A tyrosine on a loop is the landmark of this site on a lipocalin-like domain-containing protein from Pseudomonadota. The site also takes in other loops and several strands that mix acidic and nonpolar side chains.

Target sequence: MNTRALIALAAGLALAGGACAQAGCPAAADVAQQQLLGLWRAEFADGGAGATLLLEPHPEYPQSVRGAINRGGERALVAGDADSGEFTLEESVNGRNISAVWLGDVVEGSCGREIRGTWKAEGNPRTRAFVLRRQ

Starting antibody Fv: VH: QVQLQQSGAEVKKPGSSVKVSCKASGGTFRKYRISWVRQAPGQGLEWMGGIALVFSIANYAQKFQGRVTITADESTSTAYMELSSLRSEDTAVYYCAQSERGTFVFFYWGKGTLVTVSS VL: SYVLTQPPSASGTPGQRVAISCSGSNSNTEIKNVHWYQQLPGAAPKLLIYSNNKRPSGVPDRFSGSNSGTSASLAISRLQSEDEADYYCAASEEVIGPGVFGGGTKVTVL

Every structure and binding outcome here comes from computation, not from experiment. H: and L: mark the antibody's heavy and light chains, each numbered sequentially, and target residues have no prefix.

In the starting model, which is the first lead, H:R30 and H:E74 touch that tyrosine, Y61. In CDR-H2, H:F55 lies across strand residues L77 to A79 and E90 to S92, while H:K31 and H:R101 form salt bridges with D83 and D81, respectively.

Problem: True or false: H:A52V, H:L53P and L:E93D together strengthen predicted binding.

Solution: False; predicted binding gets weaker. In the current lead, H:A52 rests on I98, H:L53 grazes Y61, and L:E93 in CDR-L3 just reaches K120. The candidate cannot be placed reliably on the target, so contacts do not reveal which mutation hurts.

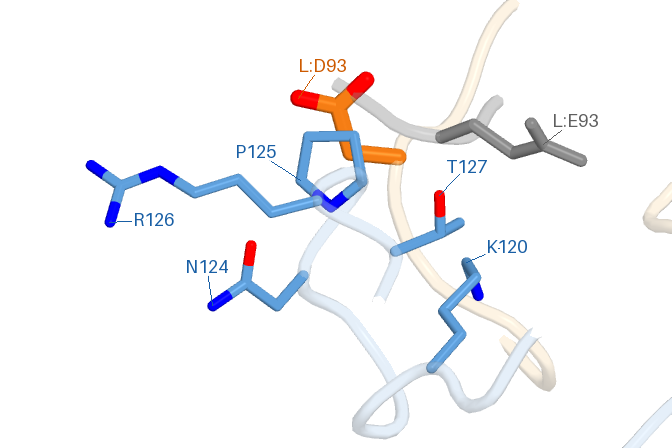
L:E93D is overlaid on the earlier pose, with the old side chain gray, the new one orange and target residues, including K120, N124 and P125, blue. The close-ups each come from a single predicted structure, whose polar contacts are dashed; the discussion ignores those that don't recur across predictions.

Problem: Tighter or looser binding after H:F55N and L:P98I?

Solution: Far looser, the model predicts, and the binding pose becomes uncertain. L:P98 has no stable contact to lose, whereas H:F55 covers the strand patch and I98. Trading that ring for a small polar amide is the likelier cause.

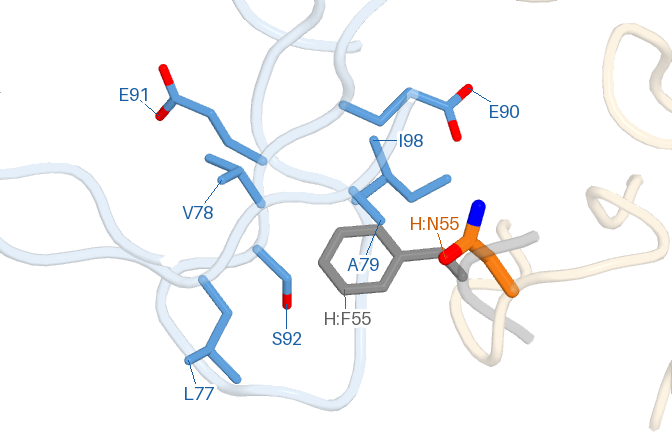
H:F55N is overlaid on the earlier pose beside L77 to A79, E90 to S92 and I98.

Problem: Is the candidate with H:F55L and H:G102P worth synthesizing if my goal is tighter binding?

Solution: Yes, likely; predicted binding improves, and it becomes the current lead. H:L55 covers less than the ring but keeps V78, A79 and E90. In CDR-H3, H:P102 sits against V101 and L103, which glycine only brushes, and H:R33 gains a salt bridge to E90. Proline may add nonpolar surface and steady the loop, though the two mutations cannot be credited separately.

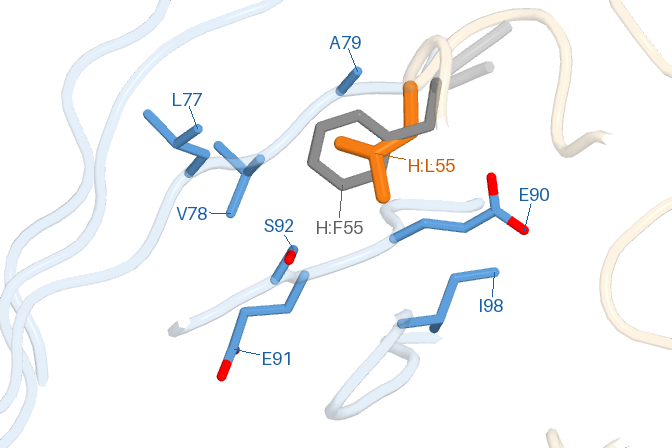
H:F55L is shown with L77 to A79, E90 to S92 and I98.

Problem: Will the target be bound less tightly after H:A52P and H:L55E?

Solution: Yes, far less tightly by prediction, with no dependable pose. Glutamate puts a negative charge where leucine meets V78, A79 and the acidic E90, which probably repels it. Proline in place of H:A52, which touches I98, could also distort CDR-H2.

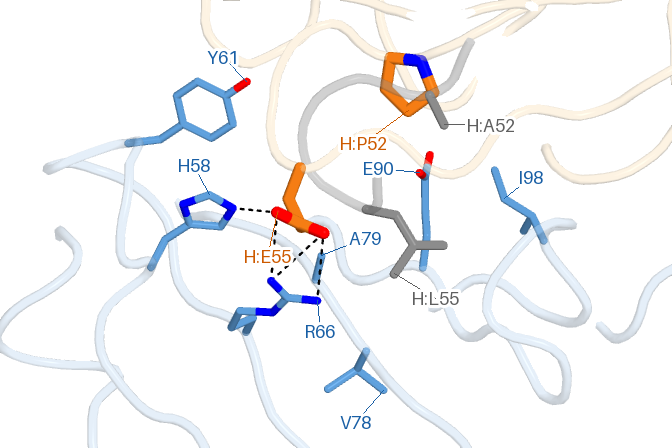
H:L55E and H:A52P appear with Y61, V78, A79, E90 and I98.

Problem: True or false: H:I57A, L:K32R and L:E94N make the antibody a weaker binder.

Solution: False; it becomes a stronger predicted binder and the current lead. H:I57 lies along G95 to N97, while H:A57 lies along R96 to I98, and neighbouring H:A58 gains backbone-to-backbone hydrogen bonds with R96 and I98. The smaller side chain may let the main chains approach.

L:N94 touches K120 and hydrogen bonds to the P125 backbone, where glutamate has no lasting contact, so it may contribute too. L:R32 loses the lysine's faint touch on P125.

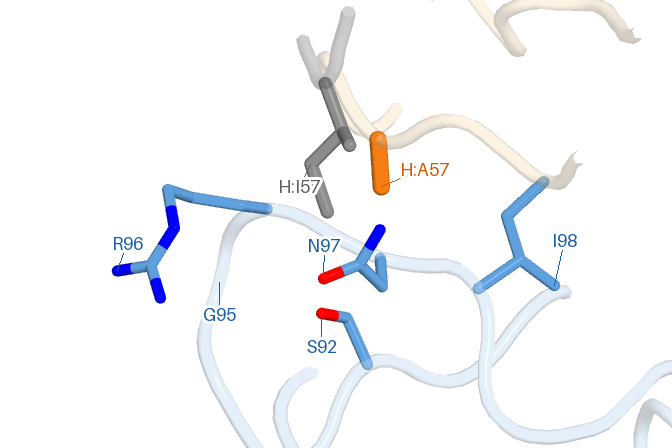
H:I57A is shown beside G95, R96, N97 and I98.

Problem: True or false: H:L55E with L:P98L strengthens predicted binding.

Solution: False; predicted binding gets much weaker, and no trustworthy pose emerges. H:L55 now spans L77 to A79 and E90 to S92, while L:P98 makes no regular contact. A repeat loss with a different partner mutation suggests that this patch tolerates an acid poorly.

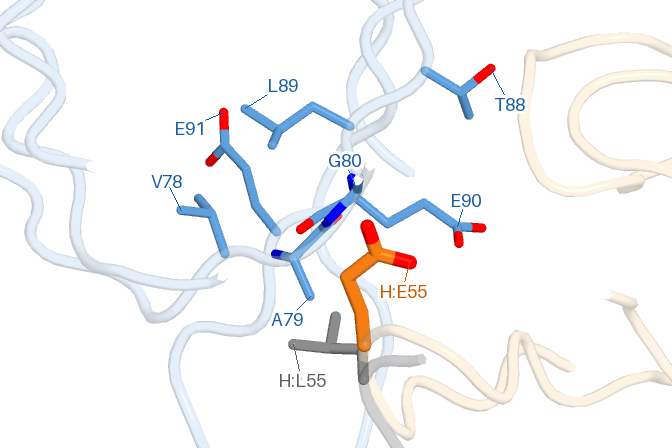
H:L55E is overlaid on the earlier pose near V78, A79, T88 and E90.

Problem: Tighter or looser binding after H:L53P, H:L55F and H:P102H?

Solution: Much looser, as computed. H:P53 gains a backbone hydrogen bond to Y61, H:F55 covers the same residues as leucine, and H:H102 touches L103 where proline touches T88 in the current lead. H:N59 stops packing against I98, and L:I96 moves from K120 to I98. These modest shifts do not explain so large a drop.

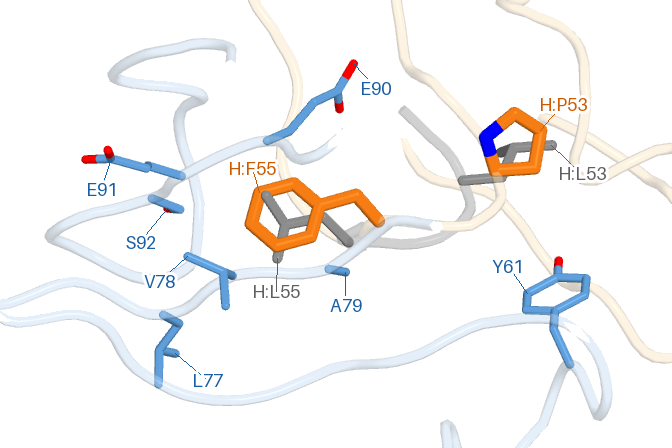
H:L55F and H:L53P appear with Y61, L77 to A79 and E90 to S92.

Problem: Is the candidate with H:R30S and H:L53P worth synthesizing for tighter binding?

Solution: Yes, likely; it is predicted to bind better and becomes the current lead. In CDR-H1, H:S30 keeps Y61 but gives up the arginine's hydrogen bond to Q63 and salt bridge with D81. H:P53, like leucine, only skims Y61.

Elsewhere, H:A58 exchanges its backbone bond with I98 for one to N97, H:R101 meets T88 and L:V95 meets V101. The local contacts do not explain the gain, which may reflect a better seating of the loops.

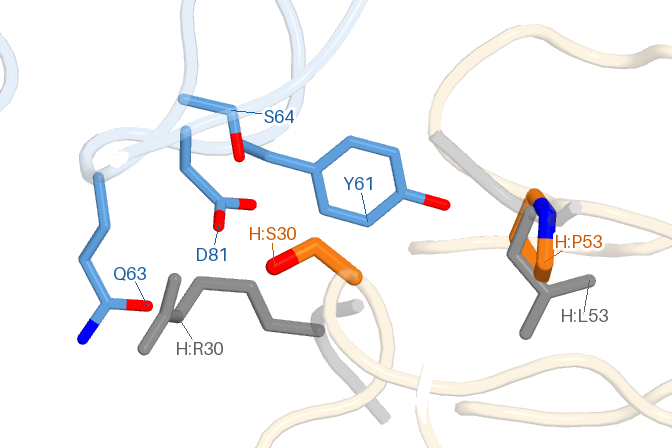
H:R30S and H:L53P are shown with Y61, Q63, S64 and D81.

Problem: Will the target be bound less tightly after H:L55M, H:A58V and H:N59Y?

Solution: Yes, less tightly in the model. H:M55 reaches I98 but leaves E90 and E91. H:V58 pairs with the backbones of R96 and I98, and H:Y59 swaps the asparagine's hydrogen bond to the I98 backbone for one to E90. H:R101 loses its links to D81 and the T88 backbone, so the reshaped CDR-H2 may be disturbing CDR-H3.

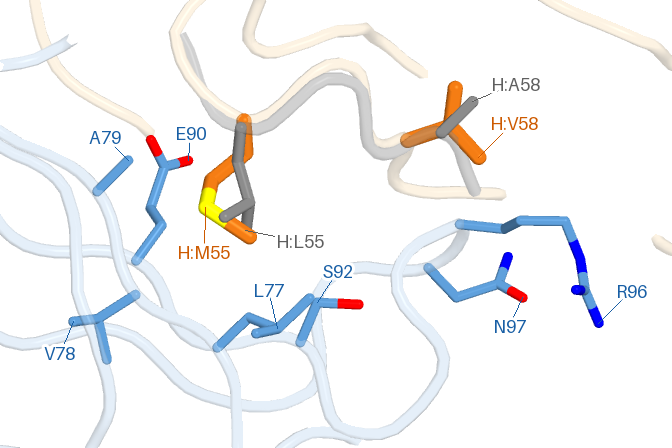
H:L55M and H:A58V appear with L77 to A79, E90, R96 and N97.

Problem: True or false: H:S30D with H:A57M makes the antibody a weaker binder.

Solution: True; it is predicted to be far weaker, and its placement is unreliable. Aspartate brings a negative charge to the Y61 contact, near the acidic D81. Methionine adds bulk where alanine lies against N97. Either could be responsible.

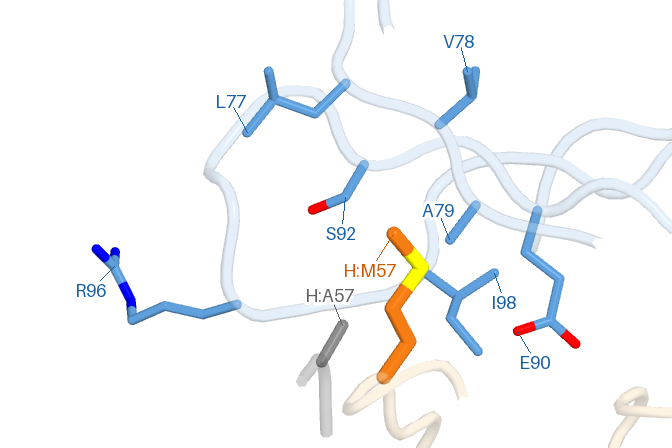
H:A57M is shown with L77 to A79, S92, R96 and I98.

Problem: True or false: H:L55F with H:A58G strengthens predicted binding.

Solution: False; computed binding gets far weaker. H:F55 adds I98 to the leucine's contacts, and H:G58 keeps the backbone bonds to R96 and N97. However, H:R101 loses its salt bridge with E90 and its hydrogen bond to the T88 backbone. The larger ring or a more flexible loop may dislodge that arginine.

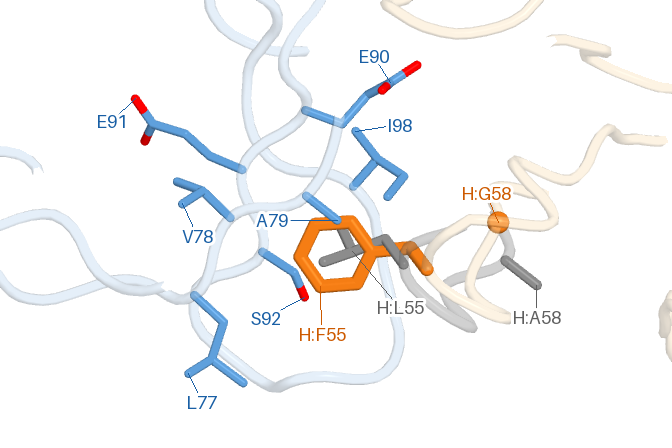
H:L55F and H:A58G appear with L77 to A79, E90 to S92 and I98.

Problem: Tighter or looser binding after H:V54I and H:A57Y?

Solution: Far looser, by prediction. H:I54 keeps H58 and A79 and adds Y61, S64 and G80, while H:Y57 spreads from N97 onto S92, G95 and R96. Yet H:A58 loses its backbone pairing with R96. The larger side chains touch more of the target but may prop the main chains apart.

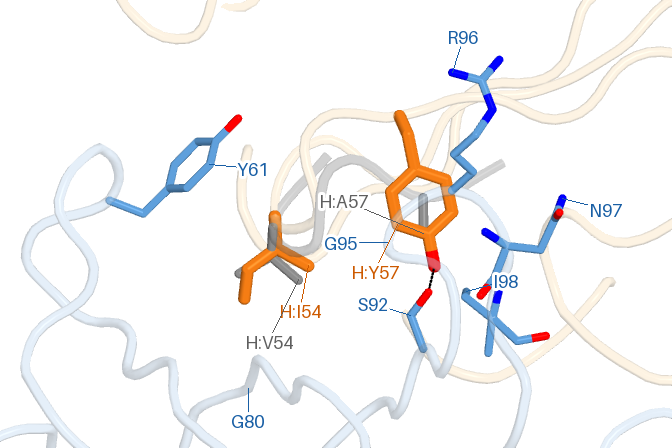
H:V54I and H:A57Y are shown with Y61, G80, S92 and G95 to I98.

Problem: Is the candidate with H:L55F and H:P102G worth making if I want tighter binding?

Solution: No, it is expected to bind much worse. Both positions return to their starting residues. The ring adds I98, but glycine gives up the proline's packing against T88 and V101 and scarcely reaches L103. H:R101 again loses its bonds to E90 and T88. Restoring H:F55 has now lost with several different partners, which suggests that leucine fits better.

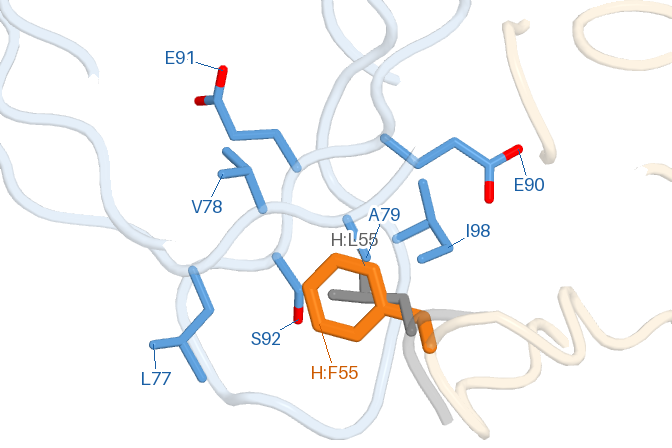
H:L55F appears beside L77 to A79, E90 to S92 and I98.

Problem: Will the target be bound less tightly after H:N59Y and H:P102S?

Solution: Yes, much less tightly, as modelled. H:Y59 still touches I98 but loses the hydrogen bond to its backbone. H:S102 hydrogen bonds to E90 instead of lying on T88, V101 and L103. That polar bond is probably a poor trade for nonpolar packing, although the tyrosine may share the blame.

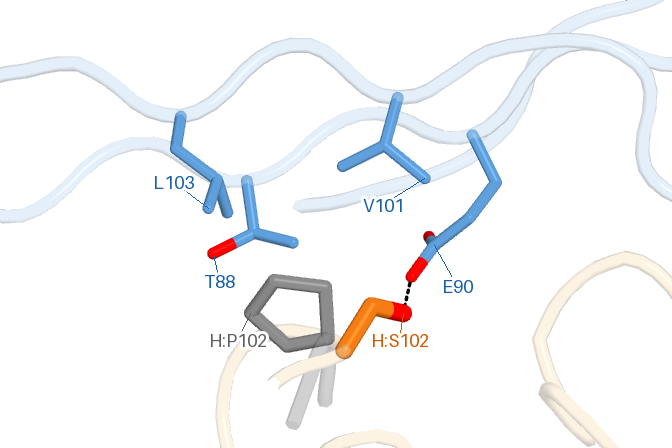
H:P102S is shown with T88, E90, V101 and L103.

Problem: True or false: H:S30I with H:L55N makes the antibody a weaker binder.

Solution: True; predicted binding falls steeply, and the pose is unresolved. Isoleucine enlarges the side chain beside Y61, with unknown effect. Asparagine is the stronger suspect, because every candidate with asparagine or glutamate in place of the nonpolar H:F55 or H:L55 lacks a reliable pose.

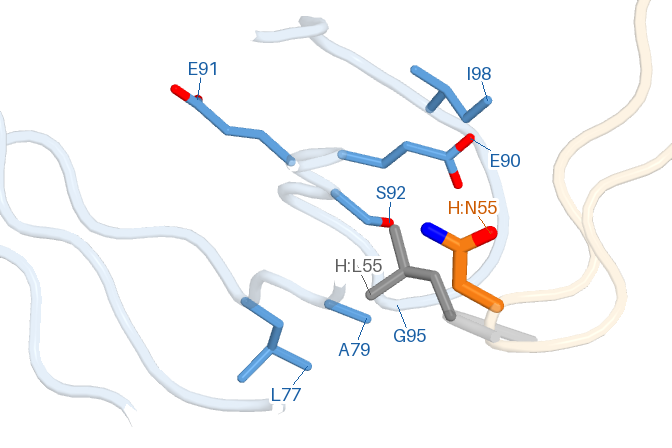
H:L55N appears with L77, A79, E90 to S92 and I98.

Problem: True or false: H:S30F with H:A58L strengthens predicted binding.

Solution: False; modelled binding gets far weaker. H:F30 still meets Y61, and H:L58 keeps the backbone bonds to R96 and N97. The losses fall on their neighbours, as H:F29 leaves Y61 and H:L55 leaves L77 and S92. The added bulk may shift both loops.

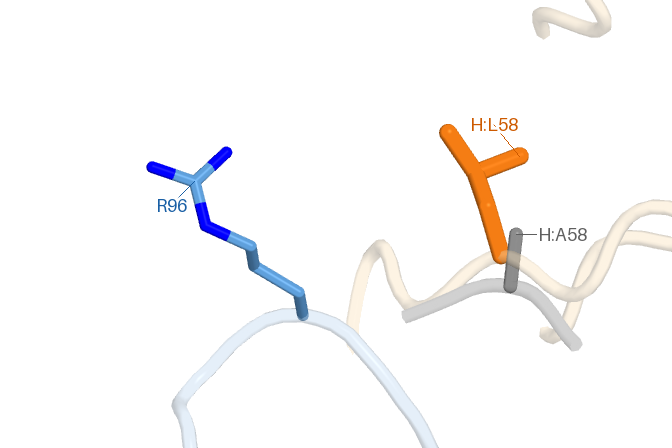
H:A58L is shown beside R96.

Problem: Tighter or looser binding after H:A52V and H:S99L?

Solution: Tighter, the model predicts, and this candidate becomes the current lead. H:V52 presses against E90 and I98, which alanine hardly reaches, so it may fill a small gap. In CDR-H3, neither H:S99 nor H:L99 holds a steady target contact, so any effect there is presumably indirect.

H:N59 gains a hydrogen bond to E122, and H:R101 picks up L103 while losing its bonds to D81 and T88. H:A52V also appears in the first, losing candidate, so valine cannot be credited alone.

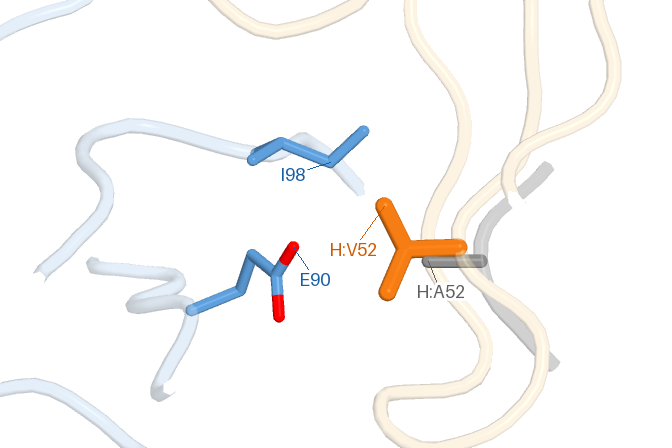
H:A52V appears with E90 and I98.

This candidate is the best overall, with far better predicted binding than the start and a confidently modelled interface. It carries H:R30S, H:A52V, H:L53P, H:F55L, H:I57A, H:S99L, H:G102P, L:K32R and L:E94N.

Final sequence: VH: QVQLQQSGAEVKKPGSSVKVSCKASGGTFSKYRISWVRQAPGQGLEWMGGIVPVLSAANYAQKFQGRVTITADESTSTAYMELSSLRSEDTAVYYCAQLERPTFVFFYWGKGTLVTVSS VL: SYVLTQPPSASGTPGQRVAISCSGSNSNTEIRNVHWYQQLPGAAPKLLIYSNNKRPSGVPDRFSGSNSGTSASLAISRLQSEDEADYYCAASENVIGPGVFGGGTKVTVL

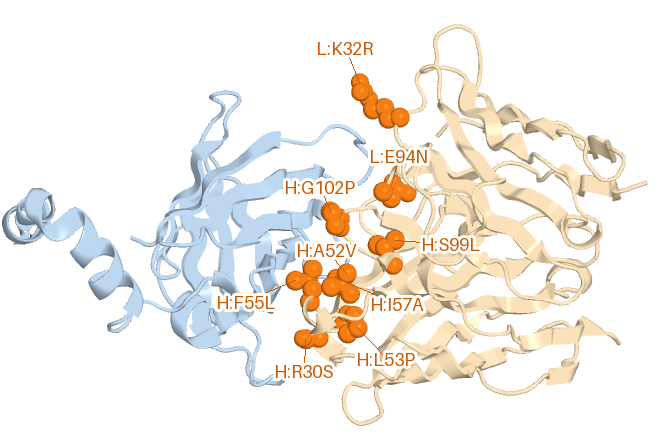
The final complex shows the target in pale blue, the antibody in pale orange and the side chains that differ from the start as orange spheres.

The predictions favor a compact CDR-H2 at the centre of the interface. That means aliphatic H:L55 on the strands around A79 and E90, modest nonpolar side chains at H:V52 and H:V54, and small H:A57 and H:A58 where the backbone pairs with R96. H:N59 supplies an amide for the I98 backbone.

Around that centre, they favor basic H:R33 and H:R101 facing E90, with H:K31 facing D83. H:F29 and a small H:S30 meet Y61. CDR-H3 does best with H:P102, while nonpolar H:F104, L:V95 and L:I96 cover the surface around I98, V101 and L103, and neutral L:N94 bonds to the G123 backbone.

They disfavor polar, acidic or aromatic replacements for H:L55, bulk at H:A57 or H:A58, tyrosine at H:N59, and the loss of H:P102. Because every candidate combines mutations, each of these preferences remains an inference.